Scientist: The target is a GNAT family acetyltransferase from Eubacteriales: MEFTHAFYDALPPEAAAIRQAVFVEEQGFQEEFDAIDRHALHLLLFADGRPVGTLRAFTEDGGTRWHIGRVAVIQSARQLHLGRRMMDLAEAELRRRGAAGIEVSAQCRVQPFYEKCGFTSVGEVYLDEFCPHIRMVKEL

The starting binder is a nanobody: EVQLVESGGGLVQPGRSLTLSCAASGFTISDWPMGWYRQAPGKQRELVAAIDGDAAASADSVKGRFTISRDNAKNSIYLQMNSLRPEDTALYYCAAKQFFGGEMYWGQGTQVTVSS

Structure prediction before any mutation:
């Protein structure tokens, strides 16, 4: 199995489809897409040419601190290494762009995944719809 | 059969406290996200608090006043409601949702009325 990836300055249809399947259809989130999608950096991960995962990254301070979100792997390709692989790819790209740090709004149930990626939780648990979340950060 | 049964509602004066209870049957609550919603007359149902595993939070409108908790031994969740205000008057619903495409399960609700 051969993995390739690409970064996009606008939301690709393939990334939108993965997010629809994972967050809306599987997890039941109601407000998945927003205005950030028009200005975010989007990653697609491909396995043998098929899109299998995505994430987005955006910055509001001119590139010093970036937020990664919408991290998703299609159900048929869901393995621990693909999520980690995408985070490593995004981190490398953000370092090339001069990032000093990354933050995520993590579902509490997947906090251990981000901890393995080197993130540390900060602040209190909060709600995003019916789902508890925690802010997590990583210094680069 | 999944069932959620709320209790603890009533008429209270502003500034007082109430504790709502929700007894669950037909599933083990430690495996399911659970929460409290409320619906005031003429308003949409709104999320008040939720708990999933050890993670819990309250909605901004009640943060610092309402706290959700869980007792796995009694298969129950609770809502501790402090510093009650007239705008907290509503029918309060216990809710549970299984992972993966699950439907939301609802109790019948318990009325909380805060008289001014």
């Amino acid at each position: 199995m051969e993995f390739t990836h690409a970064f996009y300055d606008a939301l690709p249809p393939e990334a939108a489809a993965i997010r629809q399947a994972v967050f809306v259809e599987e997890q039941g989130f109601q407000e998945e897409f927003d205005a950030i999608d028009r200005h975010a950096l989007h990653l697609l991960l491909f396995a043998d040419g098929r899109p299998v995962g995505t994430l987005r990254a955006f910055t509001e301070d001119g590139g010093t601190r970036w937020h990664i979100g919408r991290v998703a792997v299609i159900q048929s390709a869901r393995q621990l290494h693909l999520g980690r692989r995408m985070m490593d790819l995004a981190e490398a790209e953000l370092r090339r762009r001069g990032a000093a740090g990354i933050e995520v709004s993590a579902q509490c149930r997947v906090q251990p995944f981000y901890e393995k990626c080197g993130f540390t939780s900060v602040g209190e648990v909060y709600l995003d719809e019916f789902c508890p979340h925690i802010r997590m950060v990583k210094e680069l | 059969e999944v069932q959620l049964v709320e209790s603890g509602g009533g008429l209270v004066q502003p500034g007082r406290s109430l504790t709502l209870s929700c007894a669950a049957s037909g599933f083990t609550i430690s495996d399911w996200p659970m929460g409290w919603y409320r619906q005031a007359p003429g308003k949409q149902r709104e999320l008040v608090a939720a708990i999933d595993g050890d993670a819990a939070a309250s909605a901004d409108s009640v943060k610092g006043r309402f706290t959700i908790s869980r007792d796995n031994a009694k298969n129950s969740i609770y809502l501790q409601m402090n510093s009650l205000r007239p705008e907290d008057t509503a029918l309060y619903y216990c809710a549970a949702k299984q992972f993966f495409g699950g439907e939301m399960y609802w109790g019948q609700g318990t009325q909380v009325t805060v008289s001014s």

How does it sit on the target?

Colleague: Every structure and binding outcome here is a computed prediction, with nothing measured in an assay. Numbering runs sequentially along each chain, without an antibody scheme.

The binder surrounds a target loop residue, Phe130, with Pro33 from CDR1, Tyr37 and Leu47 from the framework, Ala50 from CDR2, and Lys97 and Met104 from CDR3. CDR2 also lies along target Val125 to Leu127 and forms a salt bridge to target Arg109, while CDR3 reaches a target helix at Glu26.

Scientist: Binder Phe99 in CDR3 rests against target Arg109. What does Phe99→Tyr do?

Colleague: Predicted binding is essentially unchanged. Tyrosine keeps the contact and adds a hydrogen bond to Arg109, and binder Lys63 gains a salt bridge with target Glu124. These polar bonds may only repay the cost of displacing water. The start remains the working design.

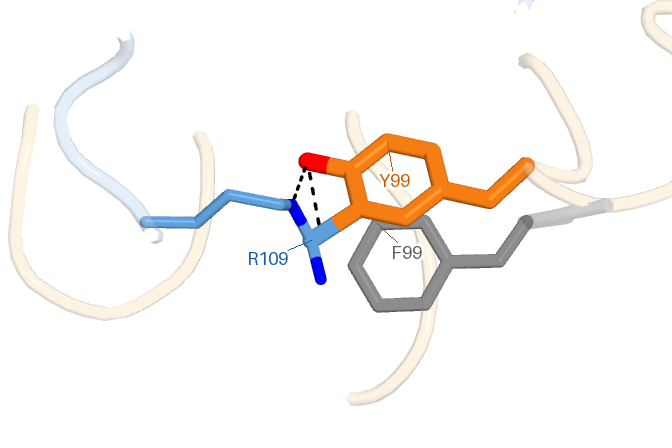
Phe99→Tyr beside target Arg109, with the old side chain gray, the new one orange and the target blue. Throughout, dashed lines are the polar contacts of just the one model drawn; a bond that most other predictions lack is treated as absent in the text.

Scientist: In CDR2, Ala57 lies against target Val125, Tyr126 and Leu127. What about Ala57→Gly?

Colleague: Predicted affinity is lower, and the variant has no reliable placement on the target. Losing the methyl group probably removes useful packing and loosens the backbone.

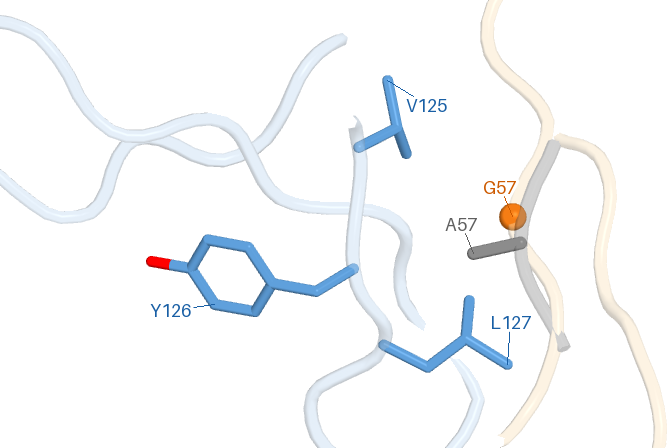
Ala57→Gly with target Val125, Tyr126 and Leu127.

Scientist: And Ala55→Val, where the binder's alanine touches target Cys108 and Pro132?

Colleague: That is predicted to weaken binding. The new contacts are uncertain, but a branched side chain may be too wide for this spot.

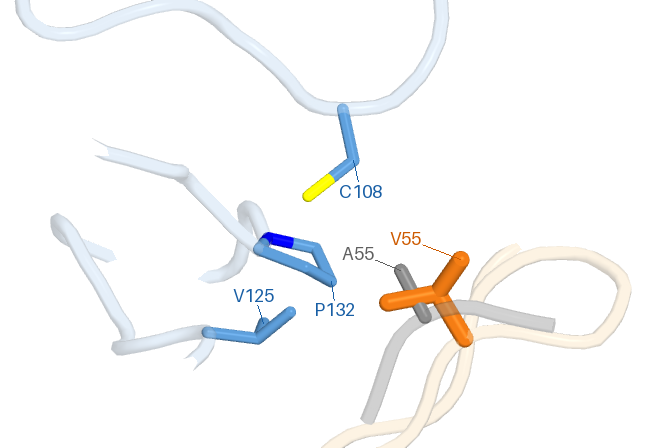
Ala55→Val with target Cys108, Val125 and Pro132.

Scientist: Back at the alanine facing target Val125 to Leu127, how does Ala57→Ile fare?

Colleague: Predicted binding is greatly reduced, with no dependable bound arrangement. Since glycine also loses ground, the likely reading is that a methyl group fills this space and isoleucine overfills it.

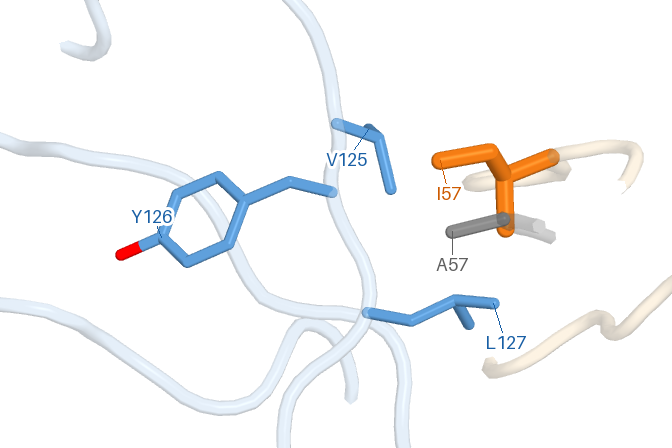
Ala57→Ile with target Val125, Tyr126 and Leu127.

Scientist: Binder Ala56 only grazes target Val125. What happens with Ala56→Leu?

Colleague: Predicted affinity is lower, and the binder's position becomes unclear. So faint a contact doesn't explain the loss, though extra bulk might disturb how CDR2 sits.

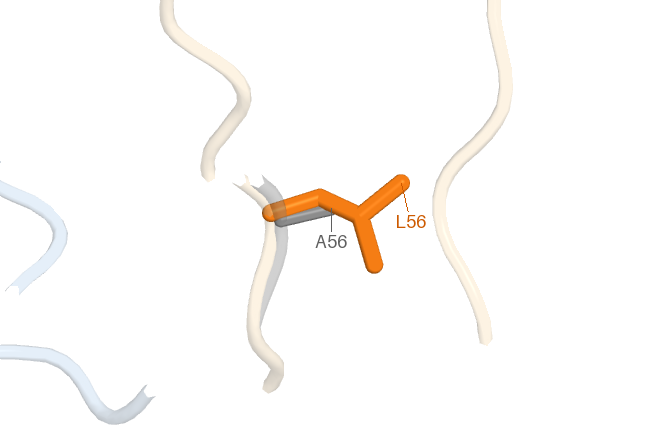
Ala56→Leu, with no target residue close enough to draw.

Scientist: Gly101 in CDR3 makes a backbone-to-backbone hydrogen bond with target Glu26. What does Gly101→Arg do?

Colleague: It leaves predicted binding about the same. The bond persists, and binder Phe99 picks up contact with target Gln27. Arginine's side chain apparently adds little to an interaction made by the backbone, so the working design is still the start.

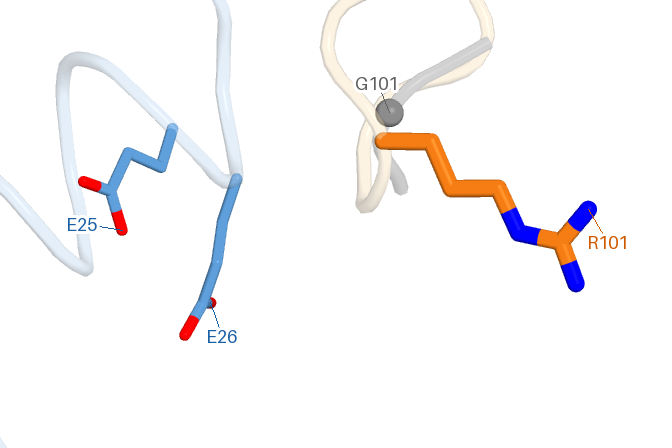
Gly101→Arg with target Glu25 and Glu26.

Scientist: Binder Asp52 supplies the salt bridge to target Arg109 and touches target Pro132. What about Asp52→Met?

Colleague: Predicted binding is reduced, and no trustworthy complex emerges. Methionine is uncharged, so the loss plausibly reflects leaving the arginine without its partner.

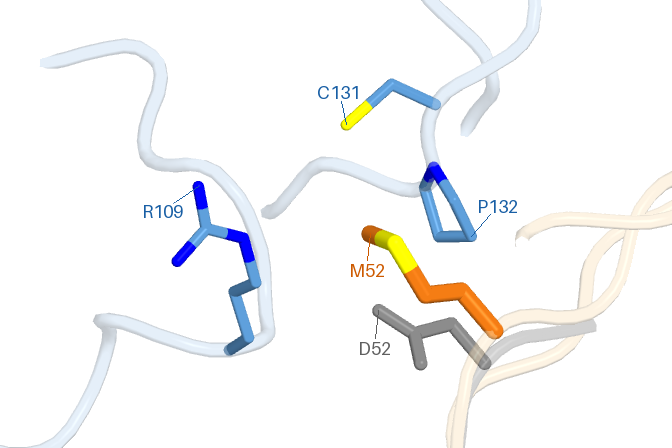
Asp52→Met with target Arg109, Cys131 and Pro132.

Scientist: Phe100 in CDR3 leans on target Glu26. How does Phe100→Leu compare?

Colleague: Predicted binding is improved, and Leu100 enters the working design. It contacts target Gln27, Phe29 and Cys131 instead. The smaller side chain seems to reach a more hydrophobic patch, a better match than the charged glutamate was for the ring.

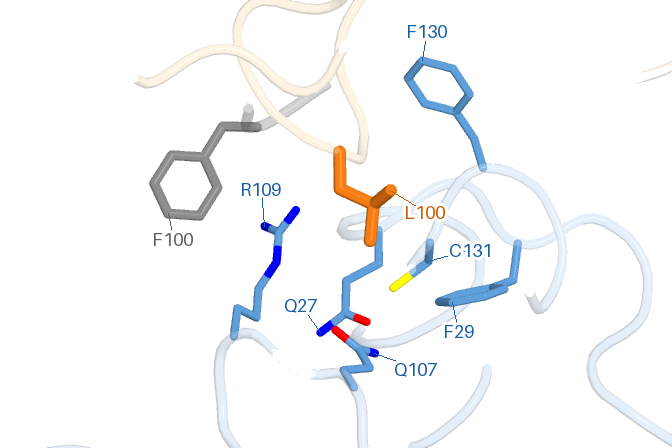
Phe100→Leu, with the old binder laid onto the new pose, among target residues including Gln27, Phe29 and Cys131.

Scientist: On that design, Ser58 in CDR2 just brushes target Leu127. What does Ser58→Tyr give?

Colleague: Much lower predicted affinity, without a settled binding position. There may be no room for a large ring beside the close contact made by binder Ala57.

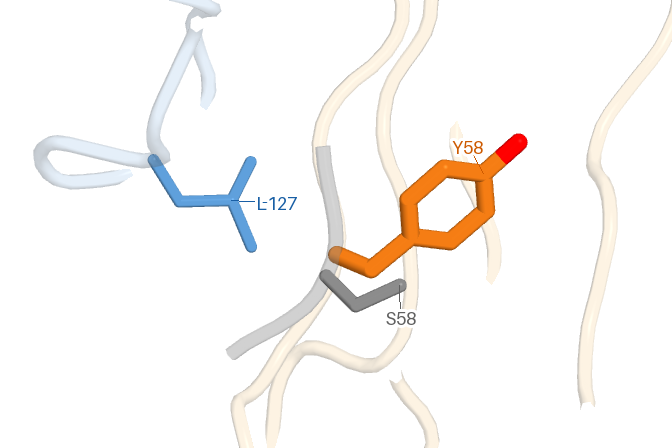
Ser58→Tyr with target Leu127.

Scientist: What about Asp52→Tyr, again replacing the residue that pairs with target Arg109 and meets Pro132?

Colleague: It is predicted to weaken binding sharply, and its contacts can't be assigned reliably. Tyrosine lacks the negative charge, and its bulk may compound the problem.

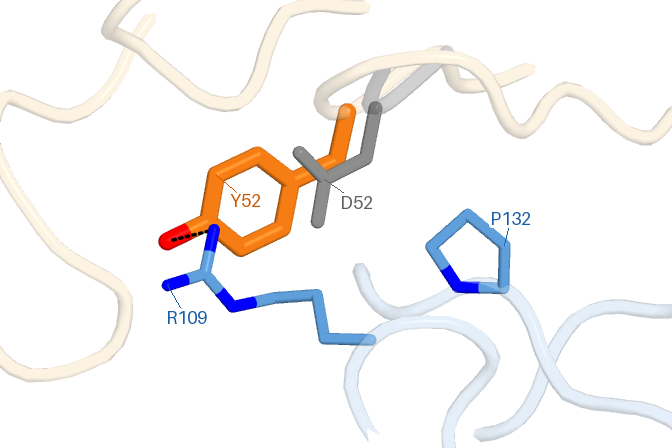
Asp52→Tyr with target Arg109 and Pro132.

Scientist: This round repeats Ala56→Leu, at the light contact with target Val125, now with binder Leu100 present. What happens?

Colleague: Predicted binding is greatly reduced relative to the working design, again with no clear placement. A loss in both backgrounds suggests a local difficulty in CDR2, although the contacts don't identify it.

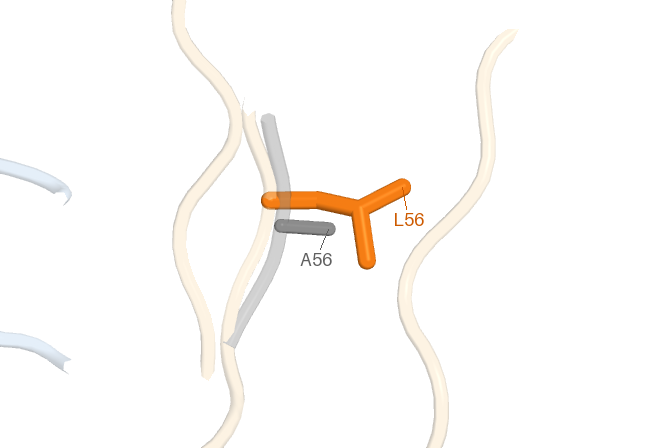
Ala56→Leu, with no target residue near enough to be shown.

Scientist: In the working design, Gly101 only skims target Glu26, Gln27 and Gly28. How about Gly101→Tyr?

Colleague: Predicted affinity is lower, even though tyrosine settles against Glu26. Arginine was tolerated before Leu100 came in, so glycine isn't always required. Perhaps the ring fits poorly, or the loop now has less freedom.

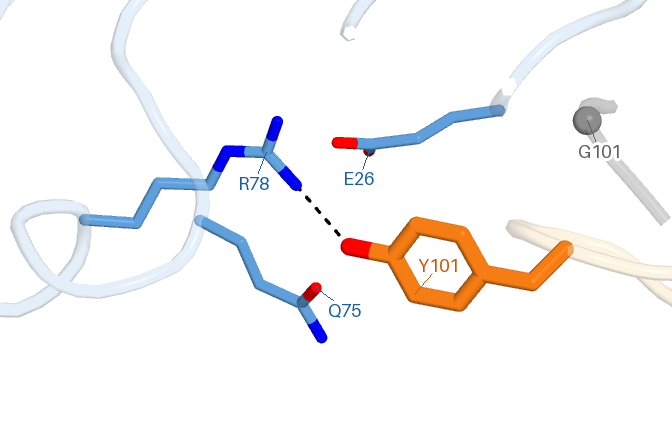
Gly101→Tyr, with the old binder laid onto the new pose, near target Glu26, Gln75 and Arg78.

Scientist: And Asp52→Gly, removing the side chain that meets target Arg109 and Pro132?

Colleague: Predicted binding is far weaker, and the bound arrangement is uncertain. Crowding can't account for this one. Methionine, tyrosine and glycine all give up the salt bridge, making that the likeliest shared cause.

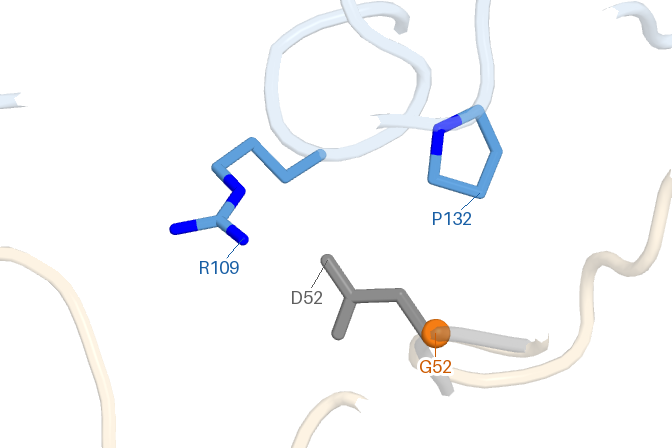
Asp52→Gly, with the variant laid onto the earlier design's pose, beside target Arg109 and Pro132.

Scientist: Ile29 in CDR1 has no consistent contact with the target. What does Ile29→Val do?

Colleague: Predicted affinity hardly moves. Valine makes no lasting contact either, and the binder presumably accommodates this conservative trim. The working design keeps Ile29.

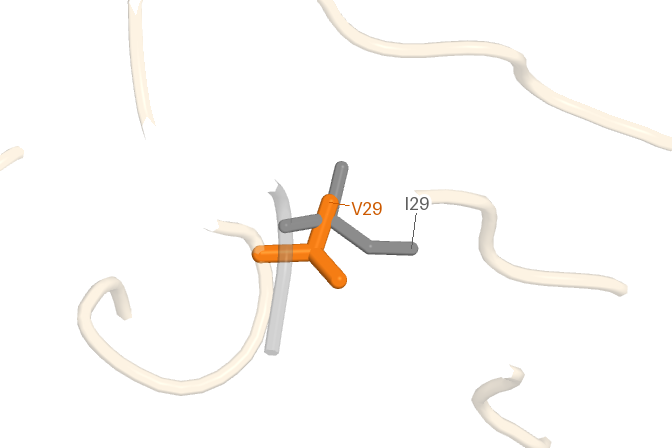
Ile29→Val, with no target residue within drawing range.

Scientist: What about Ser58→Gly, at the binder's glancing contact with target Leu127?

Colleague: Predicted binding is about unchanged, and glycine touches Leu127 just as lightly. Serine stays, but its hydroxyl looks dispensable. Taken with the tyrosine round, this suggests that being small is what counts here.

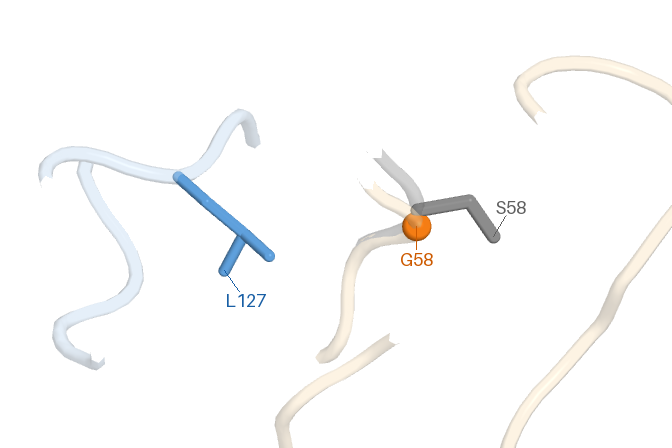
Ser58→Gly with target Leu127.

Scientist: Gly102 in CDR3 makes no stable target contact. How does Gly102→Ala fare?

Colleague: It is predicted to strengthen binding and joins Leu100 in the working design. Alanine itself only brushes target Glu25, Glu26 and Gly28, but other contacts shift. The backbone of target Gln27 gains a hydrogen bond from binder Lys97, and binder Asp31 forms a backbone hydrogen bond to target Arg109. Binder Phe99 now meets target Gln27, while Leu100 lets go of target Gln27 and Cys131. Alanine is less flexible than glycine, so it may favor a useful loop shape.

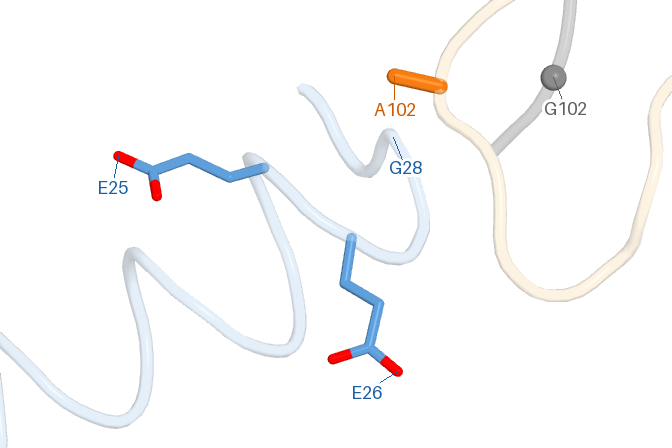
Gly102→Ala with target Glu25, Glu26 and Gly28.

Scientist: Binder Lys97 now bonds to target Gln27 while lying against target Phe130. What does Lys97→Gln do?

Colleague: Predicted affinity is much lower. Glutamine keeps the Phe130 contact but loses the hydrogen bond. Binder Asp31 also loses its bond to target Arg109, and Phe99 leaves target Gln27 and Arg109. Contacts gained by binder Ala55 with target Pro132, and by Leu100 with target Gln27 and Cys131, don't compensate. Lysine's reach and charge probably help anchor CDR3, and it stays.

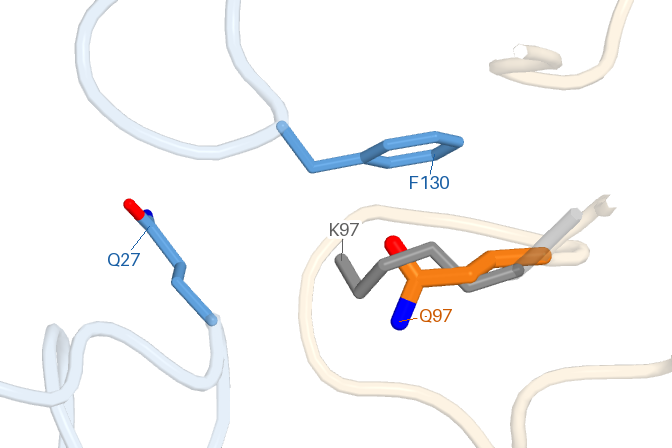
Lys97→Gln with target Gln27 and Phe130.

Scientist: Pro33 in CDR1 also sits against target Phe130. What about Pro33→Ile?

Colleague: Predicted binding is greatly improved, and the change is kept. Isoleucine still contacts Phe130. Binder Ala55 gains target Val125, Leu100 regains target Gln27, and Phe99 trades target Gln27 for Gln107. Isoleucine may fit around the aromatic ring more fully, or removing proline may let the backbone adjust. The contacts don't distinguish these explanations.

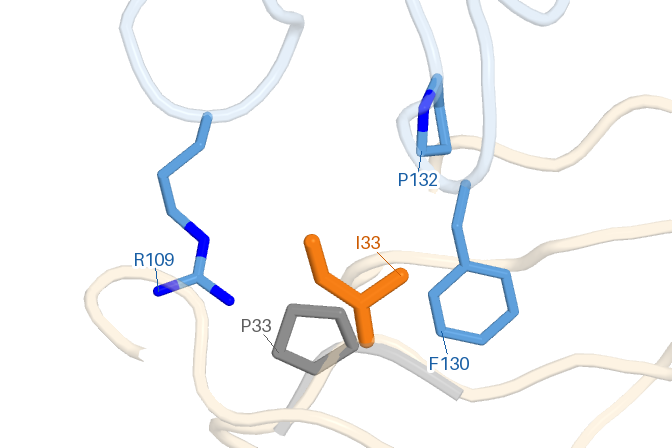
Pro33→Ile with target Arg109, Phe130 and Pro132.

Scientist: Which design ranks highest overall?

Colleague: The one carrying Pro33→Ile + Phe100→Leu + Gly102→Ala. Its predicted affinity is much higher than the start's, and its interface is modelled with confidence. Its sequence is: EVQLVESGGGLVQPGRSLTLSCAASGFTISDWIMGWYRQAPGKQRELVAAIDGDAAASADSVKGRFTISRDNAKNSIYLQMNSLRPEDTALYYCAAKQFLGAEMYWGQGTQVTVSS

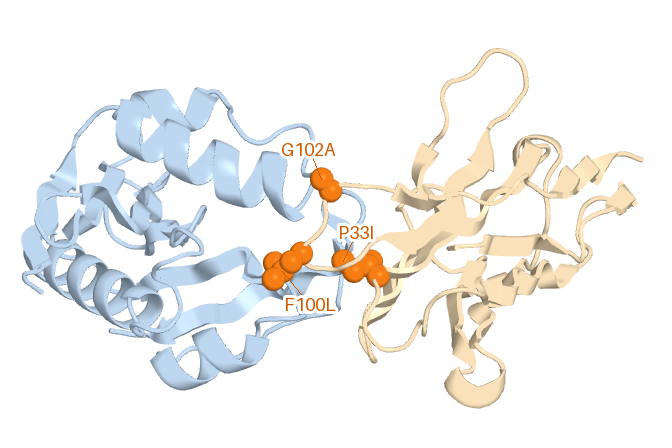
The whole final complex, with the target pale blue, the binder pale orange, and the side chains from Pro33→Ile + Phe100→Leu + Gly102→Ala as orange spheres.

Scientist: So what does this target want from a binder?

Colleague: The predictions favor a hydrophobic enclosure for target Phe130, built from binder Ile33, Tyr37, Leu47, Ala50, Ala95, Met104 and Lys97. They also favor two polar anchors: binder Asp52 pairing with target Arg109, and Lys97 reaching the backbone of target Gln27.

In CDR3, they accept either phenylalanine or tyrosine at 99 against target Arg109, and prefer leucine at 100 and alanine at 102. In the best design, the backbones of binder Gly101 and Ala102 both hydrogen-bond to that of target Glu26.

Along CDR2, they favor small side chains: alanine at 55, 56 and 57, and serine or glycine at 58. The changes to avoid, by these predictions, are adding bulk along that stretch, stripping the methyl group from 57, putting tyrosine at 101, and giving up either polar anchor.